User: The target is an LpdD-like chaperone-like domain-containing protein from Candidatus Verstraetearchaeota.

Target sequence: MANLIESGEGRHRVYLEAVSAGNDIVIYIGGGEKPHVGAISICTGRGRPFTISLPNHKDYLVSHRASQTIFNETGRSTVVIAGIHVDDASEDDIRKLLKNSEECVRSFLSSLKNPP

Starting minibinder: MMSLEEIANIFKKVAVENGLVEITEEGGKYTMTFTFVDDNDDEEDKEEYKELAILIAKAIAKAEGIDFDSVKVKIKIKKA

Structure prediction before any mutation:
């Protein structure tokens, strides 16, 4: 429970799982109808992520921004794996999924800044 | 802070298991294709992406027992 953060409902639900790997942060952001792995982003040192993506997937929109945001706010090397899948996603579906993923990232960062 | 080699090793572990690197083989020659994402319209860091792709490809080849001389590395850059 402490490592699971979520936003949205149904086909627009997004969740975030975090694992600390020493000083590094490892994040999986999944959601939609069938979670998978569509992109991985690593942000360290230079502040711009390295991102590798499946050619026909848009999960990089999530992982790229999330890795950059988390690194910039924590100074900790961050790996984000994204796997959000919605069949025949419309522009509106993508917009909702992106919004929900950003809410998950904000919640994660808040939890780091305000530990119990 | 991670080195480029440490970054490549993480990508290799995740990318191979999840099919993020397209690997095709024909006649003992391998082609490894990497799709990178770049969010900077005015600048191409193609050399840095190529260096990273080569490091990942070498790590894959070592893990799979493939002679790196038989590997062709291709990169594609997608705009965010």
């Amino acid at each position: 429970m402490a490592n699971l953060i979520e936003s949205g409902e149904g086909r627009h639900r997004v969740y975030l799982e975090a694992v600390s790997a020493g000083n590094d942060i490892v994040i999986y952001i999944g959601g939609g109808e069938k979670p998978h792995v569509g992109a991985i982003s690593i942000c360290t040192g230079r502040g711009r992520p390295f991102t590798i993506s499946l050619p026909n997937h848009k999960d990089y929109l999530v992982s790229h921004r999330a890795s950059q945001t988390i690194f910039n706010e924590t100074g900790r090397s961050t790996v984000v794996i994204a796997g959000i899948h919605v069949d025949d996603a419309s522009e509106d579906d993508i917009r909702k999924l992106l919004k929900n993923s950003e809410e998950c990232v904000r919640s994660f960062l808040s939890s780091l800044k305000n530990p119990p | 802070m991670m080195s480029l080699e440490e970054i490549a090793n993480i990508f290799k572990k995740v990318a191979v298991e999840n099919g993020l690197v397209e690997i095709t083989e024909e006649g003992g020659k391998y082609t490894m294709t990497f799709t990178f994402v770049d969010d900077n319209d005015d600048e191409e860091d193609k050399e840095e992406y190529k260096e990273l792709a080569i490091l990942i490809a070498k790590a894959i080849a070592k893990a799979e027992g493939i002679d790196f001389d038989s590997v062709k590395v291709k990169i594609k850059i997608k705009k965010a």

All structures and binding effects here are computed predictions, not experimental findings.

In the first trial, is the binder's p.Leu20Asn/p.Leu52Met variant predicted to lose affinity?

Expert: Yes, heavily, and no reliable pose emerges. The binder's loop residue Leu20 originally rests on target Val37, Gly38, Ile40 and Leu54, and its helical Leu52 on target Phe50. Polar asparagine probably suits that greasy patch poorly, though neither replacement is tested alone.

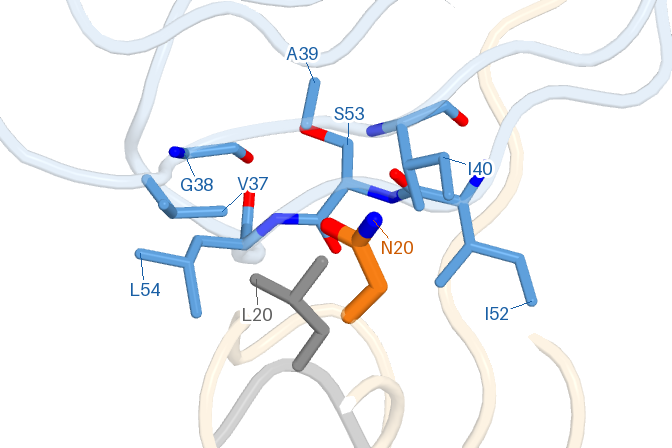
Binder p.Leu20Asn overlaid on the earlier pose near target Val37, Ile40 and Leu54, with the old side chain gray, the new orange and target residues blue. Each close-up shows one of several predicted models, with close polar atoms joined by dashes; only those that persist from model to model count as bonds in the text.

User: Is p.Met1Ser/p.Phe11Met predicted to strengthen or weaken binding?

Expert: To strengthen it, so this becomes the parent sequence. In the binder's first helix, Met11 keeps phenylalanine's contacts with target Ile40, Ile42, Phe50 and Ile52, while terminal Ser1 only grazes target Gly45, where methionine packed. A flexible hydrophobic side chain may fit better at 11, but the credit cannot be divided.

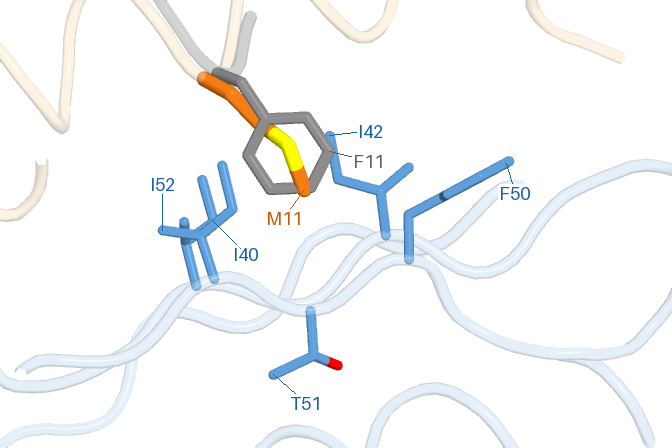
Binder p.Phe11Met beside target Ile40, Ile42, Phe50 and Ile52.

User: Summarise the expected binding consequence of p.Ile7Asn/p.Thr35Leu.

Expert: Greatly reduced binding. Binder Ile7 touches target Ile42 and Phe50, but asparagine loses Phe50. Binder Leu35 preserves the backbone hydrogen bond to target Ser53 and adds packing there, while binder Asp39 loses its bond to target His64. A polar group on the helix's hydrophobic face is a plausible cause.

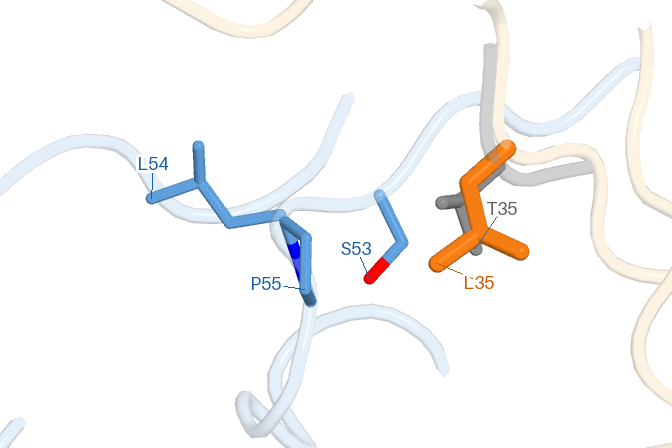
Binder p.Thr35Leu beside target Ser53 and Pro55.

User: Does p.Val14Thr/p.Asn18Glu lose affinity in the model?

Expert: Yes, severely, leaving no dependable pose. In the parent sequence, the first helix sets Val14 against target Ile40 and Asn18 against target Val37. Adding a hydroxyl and a charge beside these nonpolar residues may cost too much lost hydration.

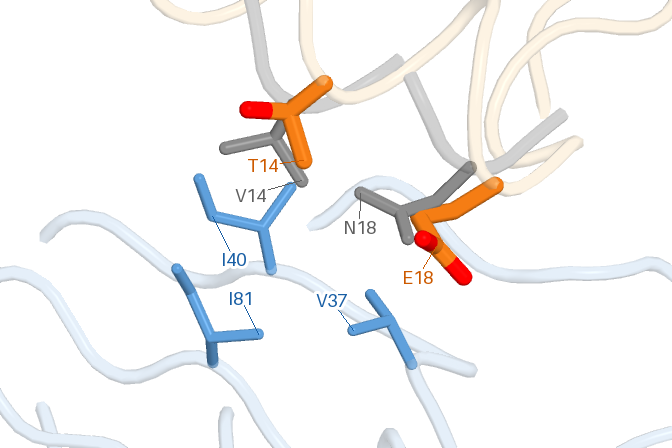
Binder p.Val14Thr/p.Asn18Glu overlaid on the earlier pose near target Val37 and Ile40.

User: Should p.Ser1Asn/p.Val37Asn strengthen or weaken binding?

Expert: It is predicted to weaken it sharply, and the binder cannot be placed confidently. Binder Ser1 hardly engages the target, whereas binder Val37 pairs its backbone with target Thr51 and contacts Tyr60 and His64. Losing valine, which favors strands, seems the likelier problem.

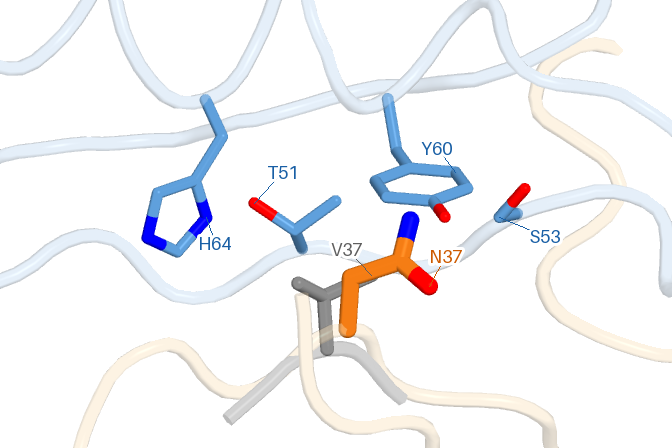
Binder p.Val37Asn overlaid on the earlier pose near target Thr51, Tyr60 and His64.

User: What is the predicted consequence of p.Phe36Leu/p.Asp39Glu?

Expert: Much weaker binding. The binder's strand residue 36 keeps target Ile52 and gains Phe50, and its Glu39 retains the hydrogen bond to target His64. However, binder Met2 and Leu4 lose target Thr44 and Phe50, respectively. Removing the ring may disturb how the first helix sits.

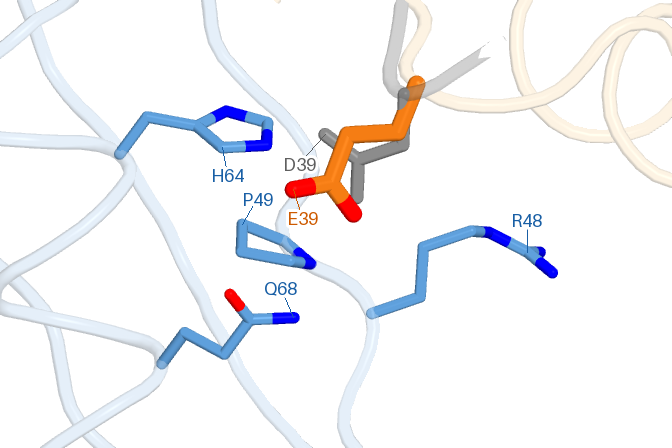
Binder p.Asp39Glu beside target His64 and Gln68.

User: Is p.Leu20Asp/p.Ala80Lys expected to lose affinity?

Expert: Yes, a great deal, with no credible pose. Binder Ala80 only brushes target Tyr60 and His64, but binder Leu20 covers the patch around target Ile40 and Leu54. Burying a charge there is probably costly, although the lysine may contribute.

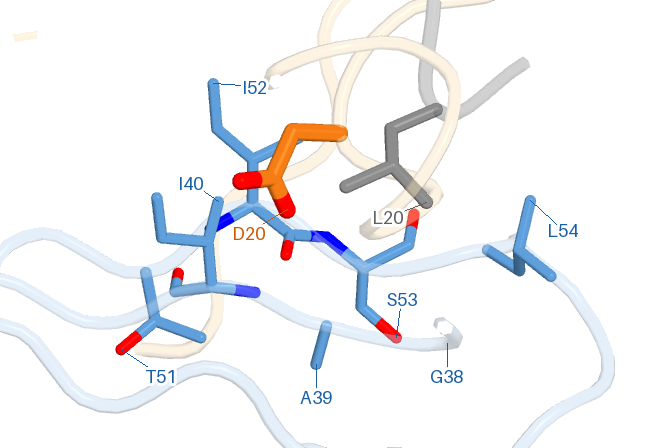
Binder p.Leu20Asp overlaid on the earlier pose near target Ile40 and Leu54.

User: Does p.Ala80Leu strengthen or weaken predicted binding?

Expert: It strengthens predicted binding and joins the parent sequence. Where the binder's terminal alanine scarcely reaches the target helix, leucine lies against its Tyr60, Leu61 and His64. The longer side chain likely buries more nonpolar surface.

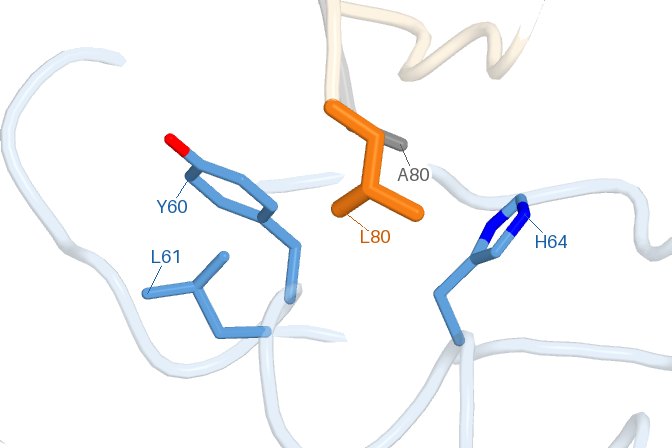
Binder p.Ala80Leu beside target Tyr60, Leu61 and His64.

User: Summarise the modelled effect of p.Val37Leu/p.Asp45Ser.

Expert: Greatly reduced binding. Binder Leu37 keeps valine's contacts and adds target His64, but binder Leu80 loses target Tyr60, perhaps through crowding. In the binder's second helix, Ser45 trades salt bridges with target Arg46 and Arg48 for a hydrogen bond to Arg48. Either change could be responsible.

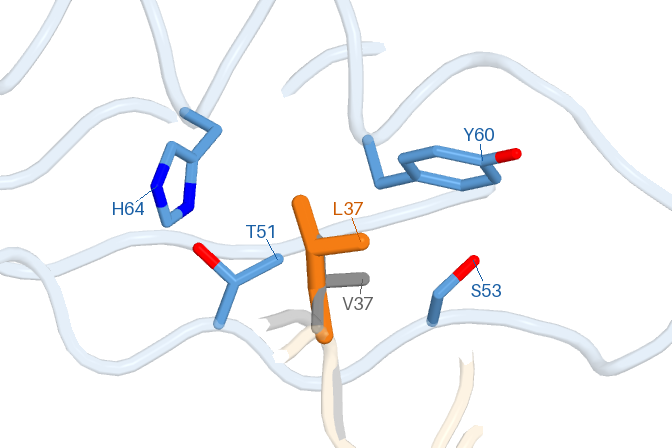
Binder p.Val37Leu beside target Thr51, Tyr60 and His64.

User: Is p.Phe36Tyr predicted to lose affinity?

Expert: Yes, plainly, though less than in the earlier losses. Both rings pack against target Ile52, so the contacts offer no explanation. The added hydroxyl may sit poorly in a snug, nonpolar space.

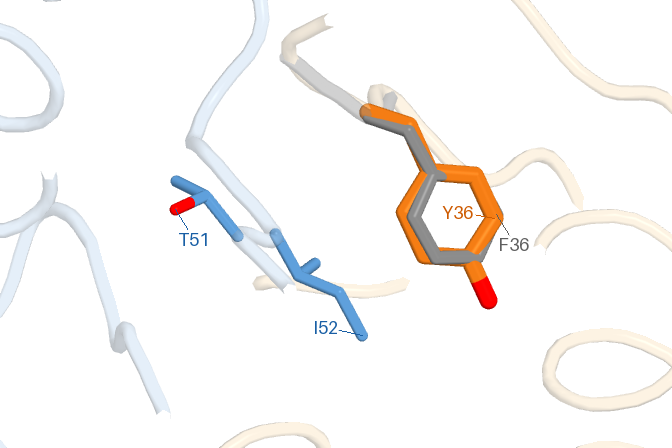
Binder p.Phe36Tyr beside target Thr51 and Ile52.

User: Would p.Leu20Val/p.Phe36Trp strengthen or weaken binding?

Expert: The prediction is far weaker binding, without a trustworthy pose. Valine shortens binder residue 20, which reaches target Ile40 and Leu54, and tryptophan enlarges binder residue 36, next to target Ile52. Both remain hydrophobic, suggesting that shape matters too.

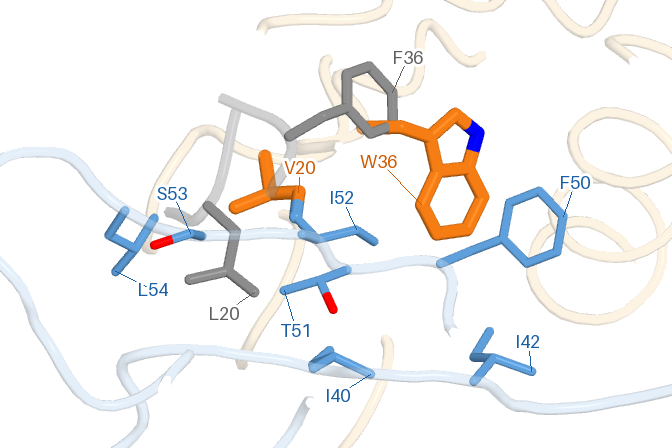
Binder p.Leu20Val/p.Phe36Trp near target Ile40, Ile52 and Leu54.

User: What does p.Asp45Glu do to computed binding?

Expert: It is essentially unaltered, and the parent sequence stays. Binder Asp45 forms salt bridges with target Arg46 and Arg48. Glutamate gives up Arg46 but both pairs with and leans on Arg48, which apparently suffices.

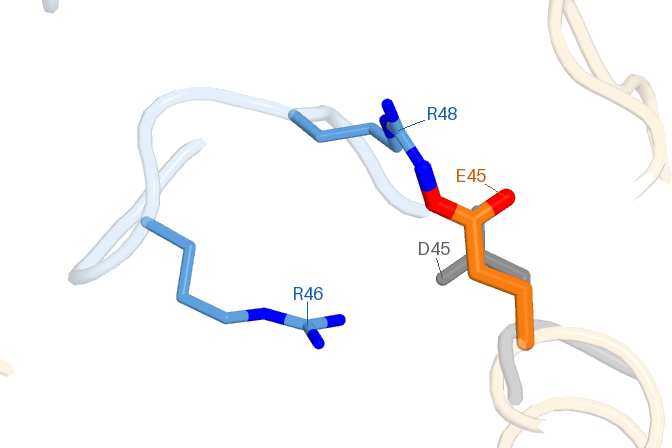
Binder p.Asp45Glu beside target Arg46 and Arg48.

User: Does the model have p.Gly19Ile losing affinity?

Expert: Yes, drastically, and no convincing pose remains. Binder Gly19 only skims target Leu54, so lost contacts explain little. Glycine may permit a turn that isoleucine cannot make, positioning the neighboring binder Leu20.

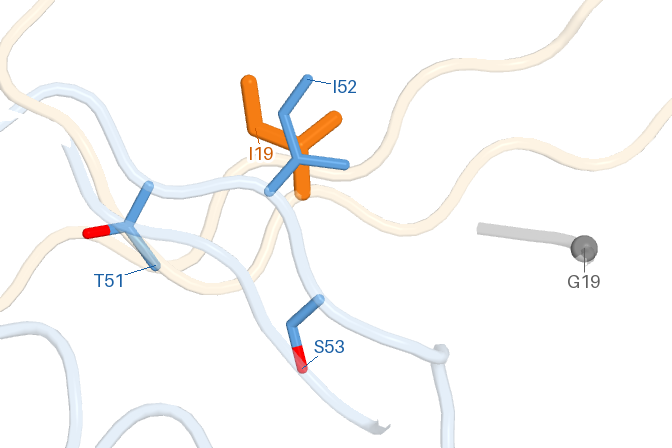
Binder p.Gly19Ile overlaid on the earlier pose near target Ile52 and Ser53.

User: Is p.Thr35His/p.Asp38Gln predicted to strengthen or weaken binding?

Expert: To strengthen it, and both replacements enter the parent sequence. On the binder's strand, His35 keeps threonine's backbone bond to target Ser53 and contact with Pro55, while Gln38 gives up the salt bridge to target Arg48. Binder Asp45 now packs against that arginine, and binder Tyr49 bonds to target Thr51's backbone. These shifts may help, but neither replacement is isolated.

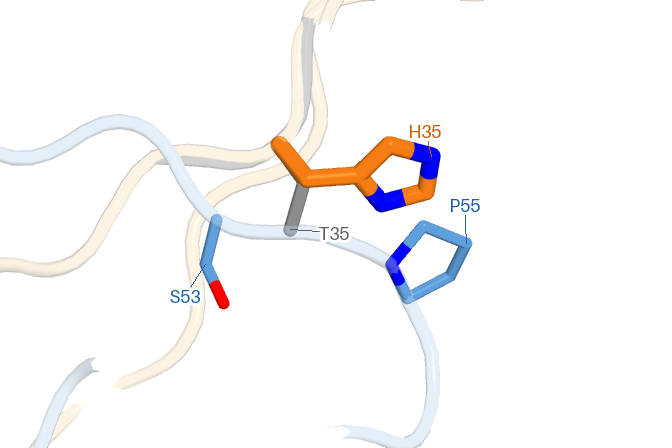
Binder p.Thr35His beside target Ser53 and Pro55.

User: Summarise the expected effect of p.Asp45Glu/p.Lys78Leu.

Expert: Binding is about the same, so neither is kept. Binder Glu45 preserves the salt bridge to target Arg48, though not the packing. On the binder's last strand, Leu78 meets target Tyr60 as lysine does, suggesting that this contact needs no charge.

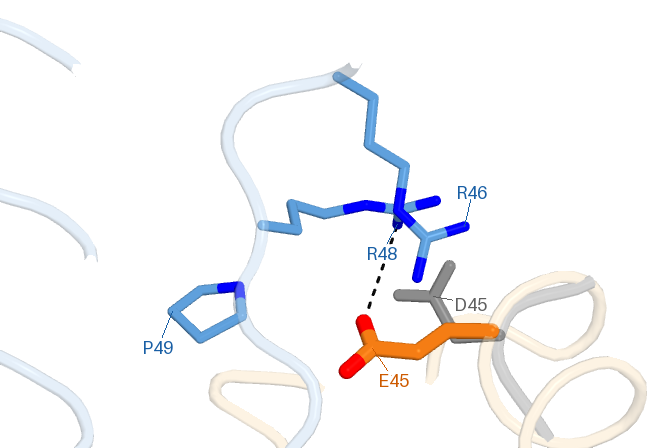
Binder p.Asp45Glu near target Arg46 and Arg48.

User: Is p.Asp45Glu/p.Glu48Leu expected to lose affinity?

Expert: No, predicted affinity is preserved, and the parent sequence stands. Binder Leu48 loses glutamate's salt bridge to target Arg48 but still touches target Phe50. Binder Glu45 continues to pair with the arginine, which may make the other acid dispensable.

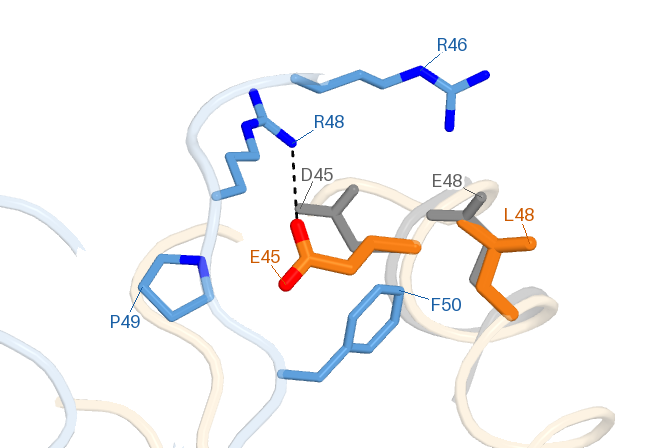
Binder p.Asp45Glu/p.Glu48Leu beside target Arg48 and Phe50.

User: Does p.Asp39Glu/p.Tyr49Leu strengthen or weaken modelled binding?

Expert: Neither, and it is not carried forward. The binder's loop residue 39 keeps target His64 and adds a hydrogen bond to Gln68. Binder Leu49 retains target Phe50 but loses tyrosine's bond to Thr51. Tolerance of Glu39 here hints that p.Phe36Leu causes the loss when those two are paired.

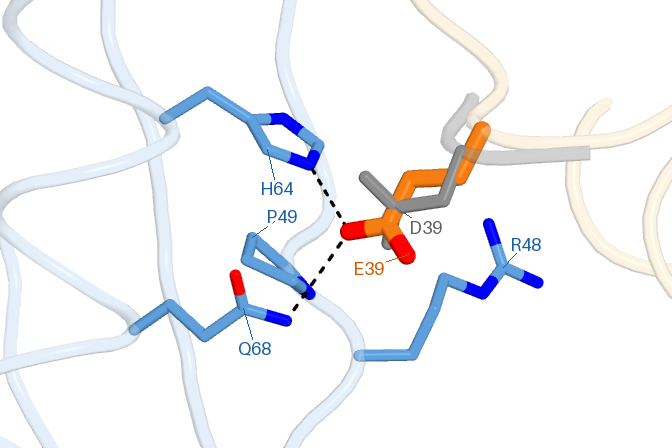
Binder p.Asp39Glu beside target His64 and Gln68.

User: What is predicted for p.Asp45Glu alone on the current parent sequence?

Expert: Practically unaltered binding, so aspartate stays. The salt bridge from binder residue 45 moves from target Arg48 to Arg46, suggesting that either arginine can serve.

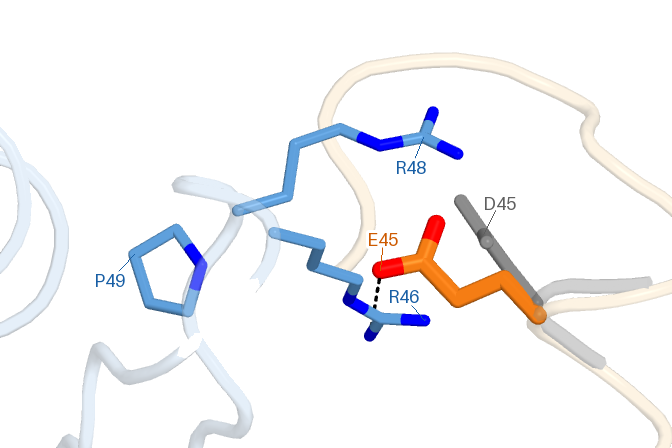
Binder p.Asp45Glu near target Arg46 and Arg48.

User: Is p.Glu48Tyr/p.Leu52Asp predicted to lose affinity?

Expert: Yes, by a wide margin. Binder Tyr48 rests on target Arg48, losing the salt bridge and its contact with target Phe50. Binder Asp52 puts a charge against Phe50 in place of leucine, and binder Leu4 and Ile7 leave that ring. Disruption of this hydrophobic cluster is the likely cause.

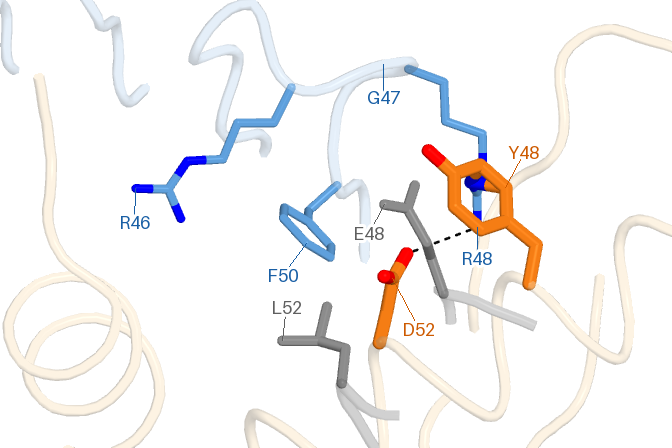
Binder p.Glu48Tyr/p.Leu52Asp near target Arg48 and Phe50.

User: Which design is best overall, and what does this target want?

Expert: The best carries p.Met1Ser/p.Phe11Met/p.Thr35His/p.Asp38Gln/p.Ala80Leu, with a confidently modelled interface and far better predicted binding than the start.

Final sequence: SMSLEEIANIMKKVAVENGLVEITEEGGKYTMTFHFVQDNDDEEDKEEYKELAILIAKAIAKAEGIDFDSVKVKIKIKKL

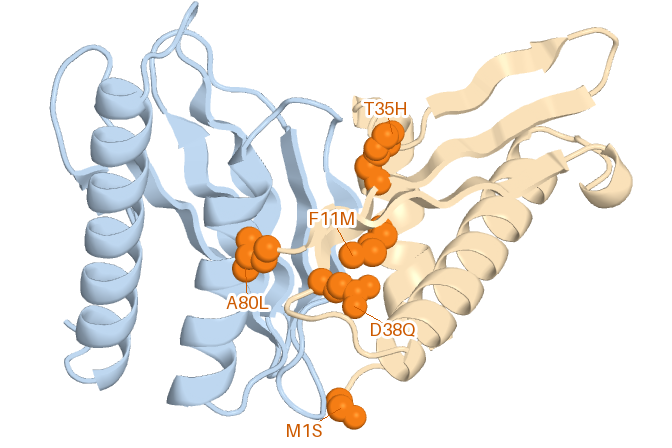
The final complex, with the target pale blue, the binder pale orange and side chains that differ from the start as orange spheres.

The predictions favor nonpolar cover for target Ile40, Ile42, Phe50, Ile52 and Leu54, supplied by binder Leu4, Ile7, Met11, Val14, Leu20, Phe36 and Leu52. They also favor backbone pairing of binder His35 and Val37 with target Ser53 and Thr51, and a leucine at binder position 80 against target Tyr60 and His64.

At the edges, either acid works at binder position 39, facing target His64, and at 45, facing the target's arginines. Binder positions 48, 49 and 78 tolerate leucine.

The predictions argue against replacing binder Gly19 or Phe36. They also disfavor polar groups at binder positions 7, 14, 20 and 52, and changes at 37, though that evidence comes from paired replacements.